Designing a minibinder for a Rhodococcus epoxide hydrolase domain

The target is a domain from a limonene-1,2-epoxide hydrolase domain-containing protein of Rhodococcus oxybenzonivorans. Its site spans a helix and neighboring strands, where leucine, methionine and phenylalanine mix with polar and charged residues.

The target sequence: MHGYIDHIVPDRLTGRAGAIHNISRISTKDETMADVLKNVALDLFNSWRVSYDEALKGFDRTFAADNVWVNEPLMTTHGPEGAKEIWRLCKEMQGLETLHVDIHHIWENGRFVIIERVDKVYRADGTLVHGFPLVGVMRFNDDDKIEHWTEYFDAGAVHDSGLTLSSKDAKSS

The starting binder, a helical protein of 81 residues and our first baseline: SKIKLLIQLLQFHLYFMLGSDEIVEQFKEIDVDAIEDAKDEEEILKAAKKMFFKSTDRDELLADGKGIVKILKKIKKKKKK

A model of the two together, with the target as the first chain:
Amino acid sequence: MHGYIDHIVPDRLTGRAGAIHNISRISTKDETMADVLKNVALDLFNSWRVSYDEALKGFDRTFAADNVWVNEPLMTTHGPEGAKEIWRLCKEMQGLETLHVDIHHIWENGRFVIIERVDKVYRADGTLVHGFPLVGVMRFNDDDKIEHWTEYFDAGAVHDSGLTLSSKDAKSS
Amino acid sequence: SKIKLLIQLLQFHLYFMLGSDEIVEQFKEIDVDAIEDAKDEEEILKAAKKMFFKSTDRDELLADGKGIVKILKKIKKKKKK
């Protein structure tokens, strides 16, 4: 089982449904209400796992048109088209075909989903290019689309960057 | 521009993967908004592809990263007229 189905994210290497992602049930809120936004995030991550072309469709399906995706201080993209351009560049320069999200923790509260994860980039031939451990905070609009997404990595390494390429977009939206 | 985003991605990958302050400091001198020539984009992209597809260890990645900075400095020098 290699697809992202419901709350089970099997590693394609193992082909087994043994890994159970930590789905937070600490909240006392109704689980049916909590599943909607979490499932939107999981739908996007599943699209990344399938193929480059499916990832592009995933952005169209899950991102608000006015989406702001923040990877401070290095770059900020706008809308699904900005995210697709990142994918195109990663495909061209490093061979990105799929990106496999290894979710360590996922939590939903109100209009927010917080995901501690590792993003692993693969080429079409299965070569692992690298992995990026990070924590992301997604905010959803009233149509259940991702309207704002901030990614946090090793802040020390990121803050030491001397290149202020998106200074006007460096502020949180 | 799309070349600005490419340079941002390269800086991100080089800094995150290598952790080299030397490369970060050299990027500070680059006026990425002045790089608009499609020929310059092709040269940068070719160097990026070489780095990601041919480098096998940290020393090779570091050398390739320095090569990319050298290309960027060459473009900056040409732009000063």
């Amino acid at each position: 089982m290699h697809g992202y189905i419901d709350h089970i994210v099997p590693d394609r290497l193992t082909g087994r449904a043994g890994a159970i992602h930590n789905i937070s049930r600490i909240s006392t809120k109704d689980e049916t209400m909590a599943d909607v936004l979490k499932n939107v995030a999981l739908d996007l991550f599943n699209s990344w796992r399938v193929s480059y072309d499916e990832a592009l469709k995933g952005f169209d399906r899950t991102f608000a048109a006015d989406n702001v995706w923040v990877n401070e201080p290095l770059m900020t993209t706008h809308g699904p088209e900005g995210a697709k351009e990142i994918w195109r560049l990663c495909k061209e320069m490093q061979g990105l075909e799929t990106l496999h999200v290894d979710i360590h923790h996922i939590w939903e509260n109100g209009r927010f989903v917080i995901i501690e994860r590792v993003d692993k980039v693969y080429r079409a031939d299965g070569t692992l290019v690298h992995g990026f451990p990070l924590v992301g905070v997604m905010r959803f609009n009233d149509d259940d689309k991702i309207e704002h997404w901030t990614e946090y990595f090793d802040a020390g390494a990121v803050h030491d960057s001397g290149l202020t390429l998106s200074s006007k977009d460096a502020k949180s939206s | 521009s799309k070349i600005k985003l490419l340079i941002q991605l390269l800086q991100f990958h080089l800094y995150f993967m290598l952790g080299s302050d030397e490369i970060v400091e050299q990027f500070k001198e680059i006026d990425v908004d002045a790089i608009e020539d499609a020929k310059d984009e092709e040269e940068i992209l070719k160097a990026a592809k070489k780095m990601f597809f041919k480098s096998t260890d940290r020393d090779e990645l570091l050398a390739d990263g320095k090569g990319i900075v050298k290309i960027l400095k060459k473009i900056k020098k040409k732009k000063k007229k």

Every structure and outcome here is a model's prediction, untested by experiment.

What happens when binder Ile7 changes to Met and Phe53 to Ala? The mutant is predicted to bind far worse. Ile7, in the first helix, has no lasting target contact, while Phe53, in the third, rests against target Gln94, Gly95 and Arg123. Alanine removes that ring, a possible cause, but the mutant has no reliable placement to inspect.

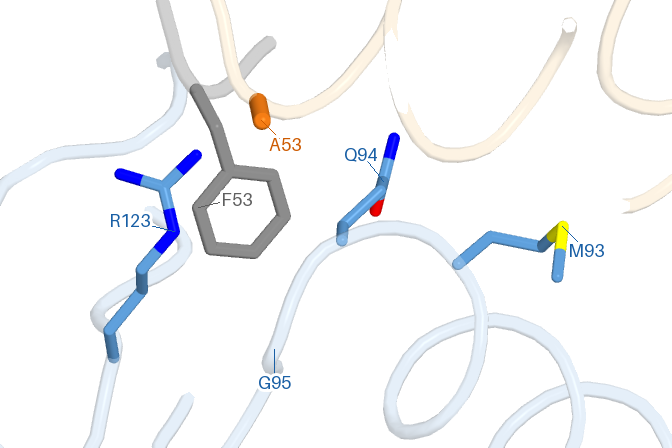
Phe53 to Ala beside target Gln94, Gly95 and Arg123, with the old side chain gray, the new one orange and target residues blue. Dashes in these pictures mark polar contacts in a single prediction; some don't hold up in repeat predictions, and the text doesn't count them.

How about Lys2 to Arg, Lys4 to Phe and Lys49 to Ile? The modelled interaction gets much weaker, leaving the binder's position uncertain. In the baseline, Lys2 grazes the target and Lys4 makes no regular contact. Lys49 lies against target Glu92 and Met93, so losing its long, positive side chain may matter.

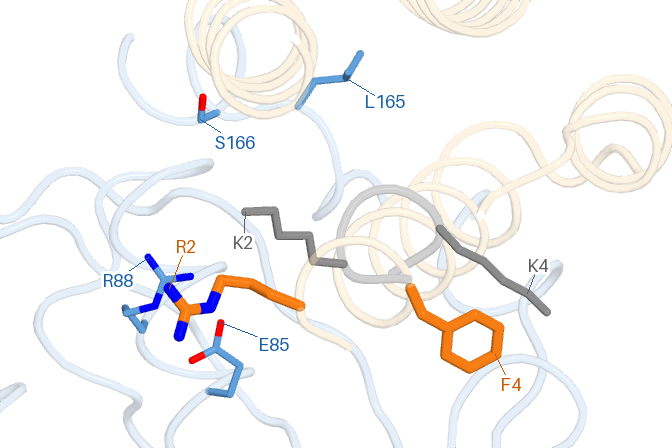
Lys2 to Arg and Lys4 to Phe, with target Glu85 and Arg88.

What comes of Leu10 to Lys, Ile30 to Arg and Phe53 to His? They are predicted to diminish binding sharply, and no convincing complex emerges. Leu10 normally meets target Met93, where a charge could be costly, and histidine makes the ring at 53 more polar. Loop residue Ile30 has no stable contact to lose.

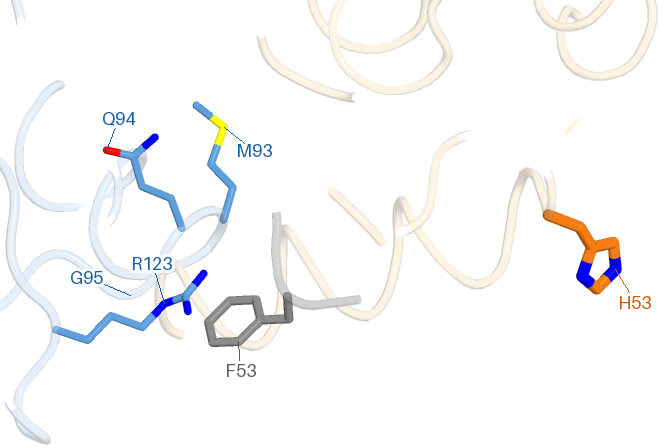
Phe53 to His, overlaid on the baseline pose, near target Gln94 and Arg123.

And Leu6 to Trp with Leu45 to Arg? This pair is far inferior by the score. The binder's leucines sit against the target helix, Leu6 at Leu89 and Leu45 at Glu92. Larger side chains might crowd it, though without a dependable pose that remains a guess.

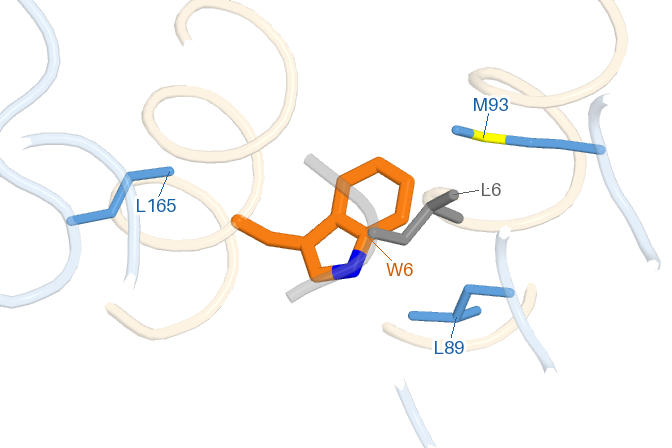
Leu6 to Trp, overlaid on the baseline pose, near target Leu89 and Met93.

What do Lys2 to Arg and Gln8 to Glu do together? They are predicted to boost binding, and this mutant becomes the baseline. Where Lys2 only brushed the target, Arg2 forms salt bridges with Glu85 and Glu92 and leans on Leu89. Glu8 stays against target Met75 but gives up glutamine's hydrogen bond to the Leu74 backbone. The charge pairing plausibly helps, although Arg2 also appeared in an earlier, poor combination.

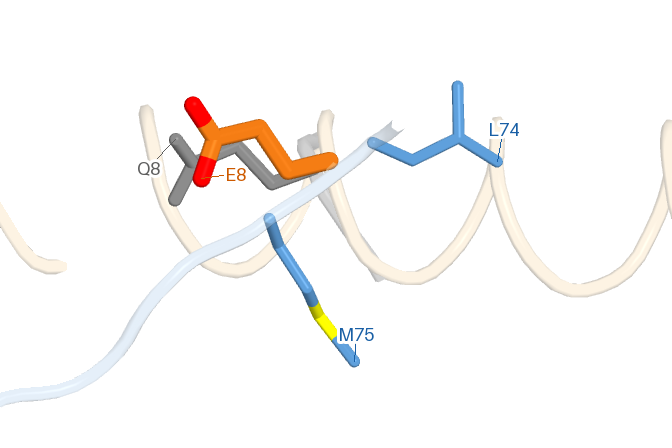
Gln8 to Glu by target Leu74 and Met75, with the old binder overlaid on the new pose.

How do Met17 to Val and Lys49 to Arg fare? Predicted binding is much worse. Val17 settles against target His130, which methionine only grazed, and Arg49 retains the contacts with Glu92 and Met93. Binder Arg2 loses Leu89 and its Glu92 salt bridge, but the contacts do not readily explain so large a drop.

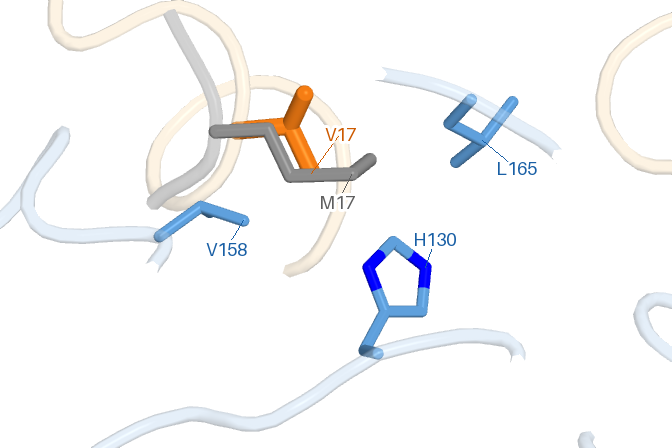
Met17 to Val, with target His130 and Val158.

What about Phe12 to Val and Gly19 to Thr? The modelled interaction gets weaker. Val12 still reaches target Leu74 and Met75 but loses Phe132 and Phe153, suggesting that it is too short for this aromatic patch. Thr19, in a loop, makes only glancing contacts, as glycine did.

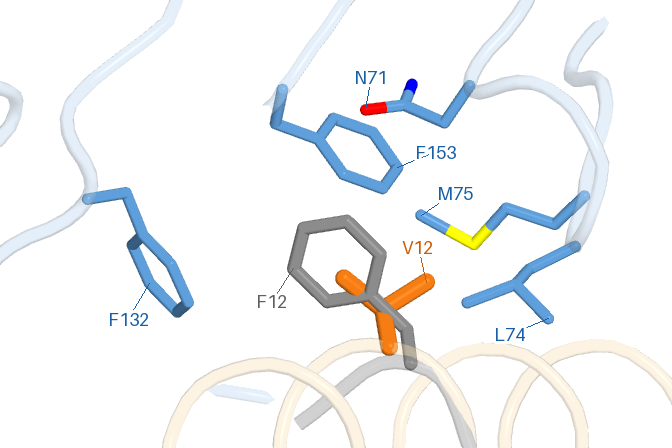
Phe12 to Val among target Leu74, Met75, Phe132 and Phe153.

What is the effect of His13 to Phe and Arg58 to Ala? The pair is predicted to be very harmful, with no trustworthy binding mode. His13 hydrogen bonds to target Gln94 and rests on Phe132, and a phenylalanine side chain cannot supply that bond. Arg58, in the fourth helix, only skims target His159.

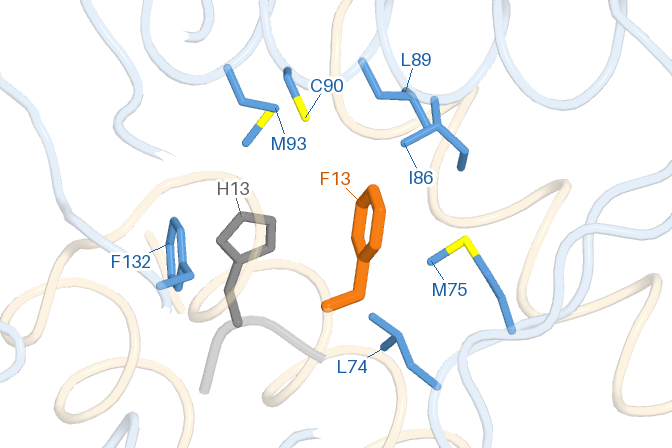
His13 to Phe, with target Met93 and Phe132.

Where do Tyr15 to Lys, Glu22 to Asp and Phe53 to Gln lead? They are predicted to be harmless, with no real gain, so the baseline stays. Lys15 gives up tyrosine's packing against target Leu74, Phe153 and Ala155, Gln53 just grazes Arg123, and position 22 remains without a steady partner. New contacts, including binder Leu5 with target Met75, may compensate. The ring at 53 thus looks dispensable in this combination.

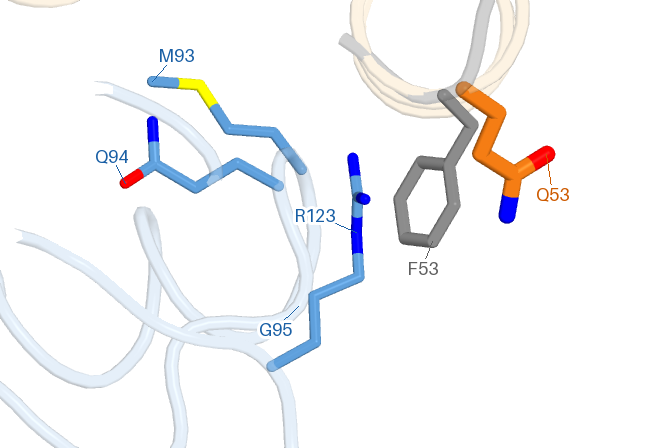
Phe53 to Gln near target Gln94 and Arg123.

What if Leu6 changes to Val and Phe16 to Ile? The mutant is inferior by the score. Val6 keeps target Leu89, while Ile16 keeps Phe132 and Phe153 and trades Val158 for His130. However, the binder shifts, and its Leu5 and Leu9 lose target Ile86. Smaller, branched side chains may seat the helix less snugly.

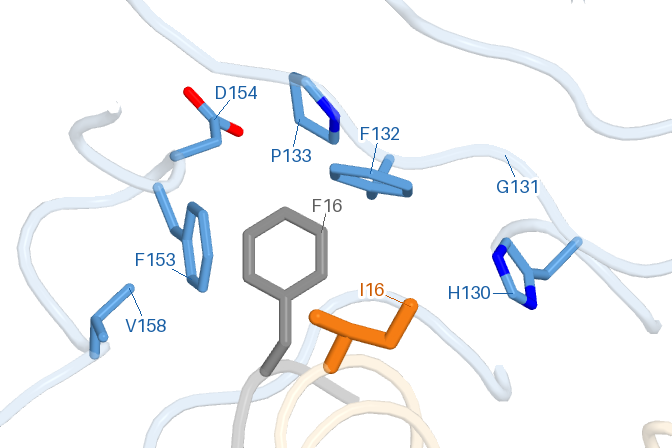
Phe16 to Ile, with target His130, Phe132, Phe153 and Val158.

How does the model respond to Leu9 to Gln and His13 to Tyr? It predicts far worse binding and cannot place the binder with confidence. Leu9 nestles among target Met75, Ile86, Leu89, Cys90 and Met93, a greasy setting likely to disfavor an amide. Tyrosine, like phenylalanine, may be unable to reproduce histidine's bond to Gln94.

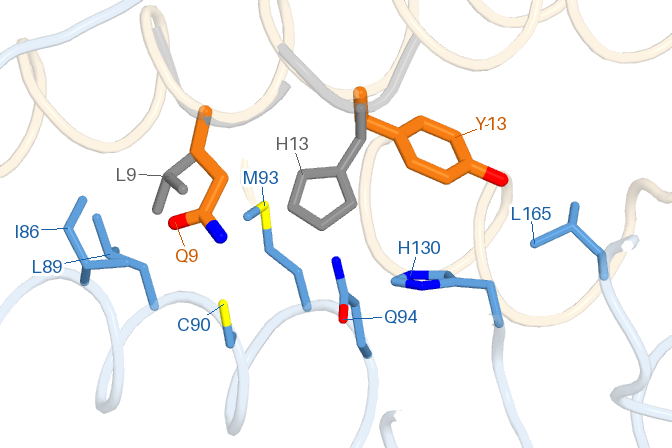
Leu9 to Gln and His13 to Tyr, with target Ile86, Leu89, Met93 and Gln94.

What follows from Leu6 to Tyr, Phe16 to Asn and Met51 to Phe? Predicted binding is greatly diminished, and the pose is unresolved. Tyr6 could crowd target Leu89, while small, polar Asn16 seems a poor match for Phe132, Phe153 and Val158. Met51 has no consistent target contact in the baseline.

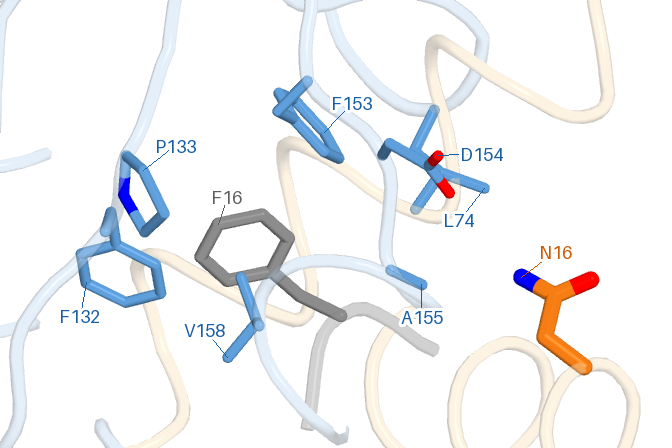
Phe16 to Asn, overlaid on the baseline pose, near target Phe132, Phe153 and Val158.

How about Phe12 to Gln, Phe16 to Val and Thr56 to Asp? The combination is far inferior by the score, with no credible docking. It removes both binder rings that meet target Phe132 and Phe153, probably the main cost. Loop residue Thr56 has only a faint contact with target Ser166.

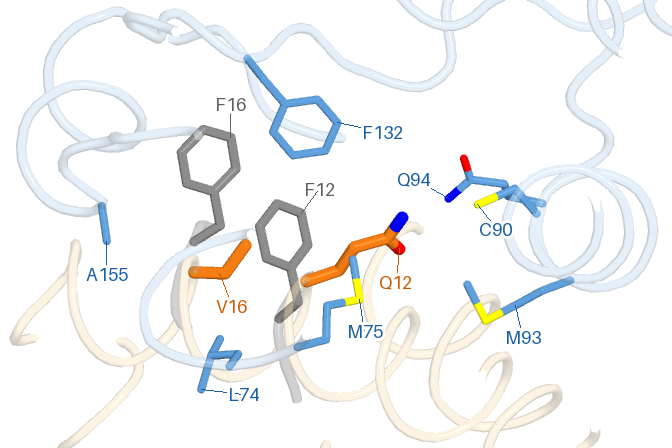
Phe12 to Gln and Phe16 to Val, overlaid on the baseline pose, with target Leu74, Met75 and Phe132.

What do Ile7 to Val, Tyr15 to Lys and Glu22 to Asp bring? They are predicted to be helpful, and all three enter the baseline. None of the new side chains holds a steady target contact, and tyrosine's packing disappears. Binder Leu5 gains target Met75 and Glu8 gains Leu74, but Arg2 loses Leu89 and nears the like-charged Arg88. These mixed changes leave the gain unexplained.

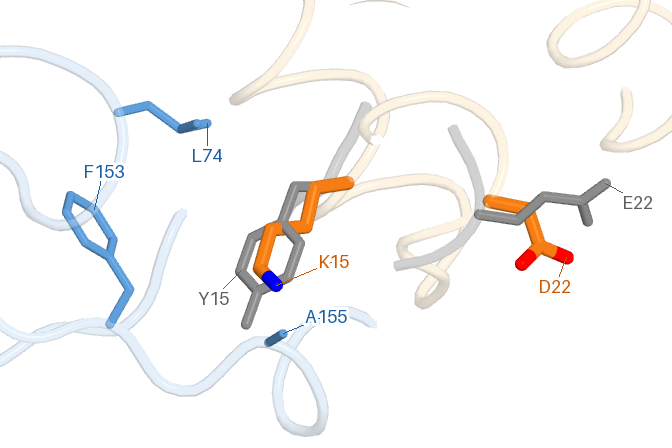
Tyr15 to Lys and Glu22 to Asp, with target Leu74, Phe153 and Ala155.

What happens with Glu8 to Ser, Phe16 to Asn and Phe52 to Tyr? The modelled interaction becomes far weaker. Ser8 hydrogen bonds to the target's Leu74 backbone, and Tyr52 keeps phenylalanine's contacts while adding Val129. But Asn16 exchanges broad packing, including Phe132, Phe153 and Val158, for a backbone hydrogen bond to His159, and binder His13 loses Gln94 and Phe132. The missing ring at 16 is the likeliest cause.

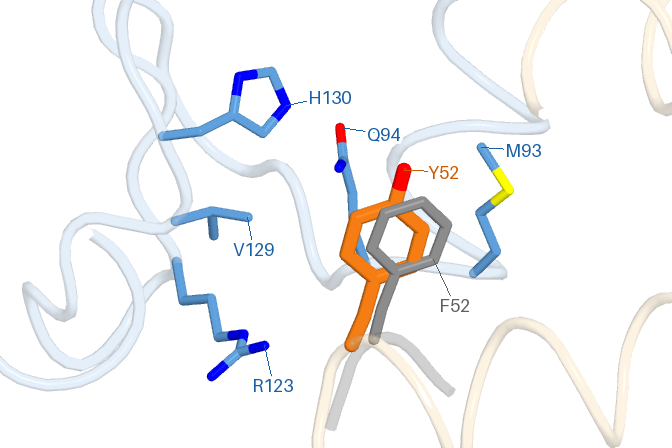
Phe52 to Tyr, with target Met93, Gln94, Arg123 and Val129.

And Gln11 to Met with Lys66 to Arg? This mutant is predicted to bind better, and both substitutions are kept. Met11 lies against target Leu74, which glutamine only brushed, and that nonpolar match may explain the gain. Position 66, in the fourth helix, has no steady contact either way. The improvement comes despite Arg2 losing its salt bridge to target Glu85.

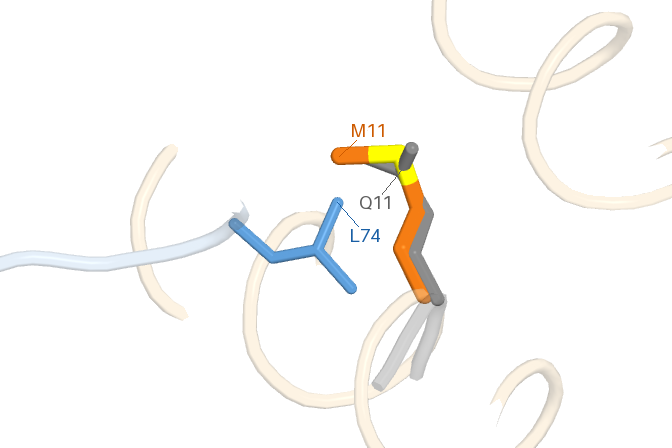
Gln11 to Met beside target Leu74.

That mutant is the best overall, far superior to the start by the score and with a confidently modelled interface. It carries Arg2, Val7, Glu8, Met11, Lys15, Asp22 and Arg66.

The final sequence: SRIKLLVELLMFHLKFMLGSDDIVEQFKEIDVDAIEDAKDEEEILKAAKKMFFKSTDRDELLADGRGIVKILKKIKKKKKK

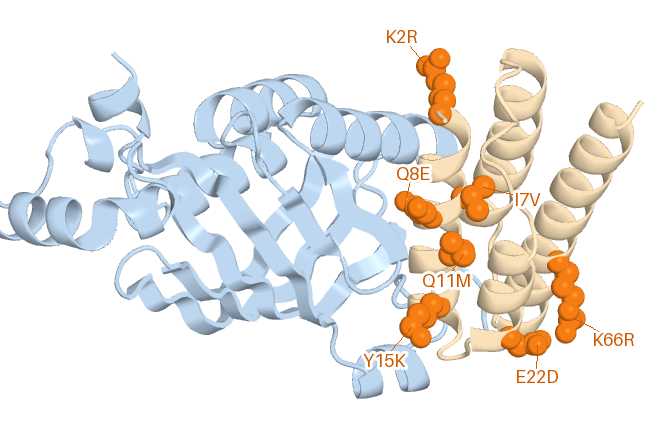
The final complex, with the target pale blue, the binder pale orange and side chains that differ from the start as orange spheres.

The predictions favor a largely nonpolar face on the binder's first helix, though no substitution was tried alone. Leucines at 5, 6 and 9 cover the target helix around Leu89, and phenylalanines at 12 and 16 fill the patch around Phe132. Histidine at 13 supplies the bond to target Gln94, while methionine at 11 suits Leu74. From the third helix, Lys49 and Phe52 meet target Met93. Positions 15 and 53 appear more forgiving, and Arg2's salt bridges do not persist in the final model. The predictions argue against smaller or polar residues at 12 and 16, a polar one at 9, resizing Leu6, and replacing His13 with Phe or Tyr.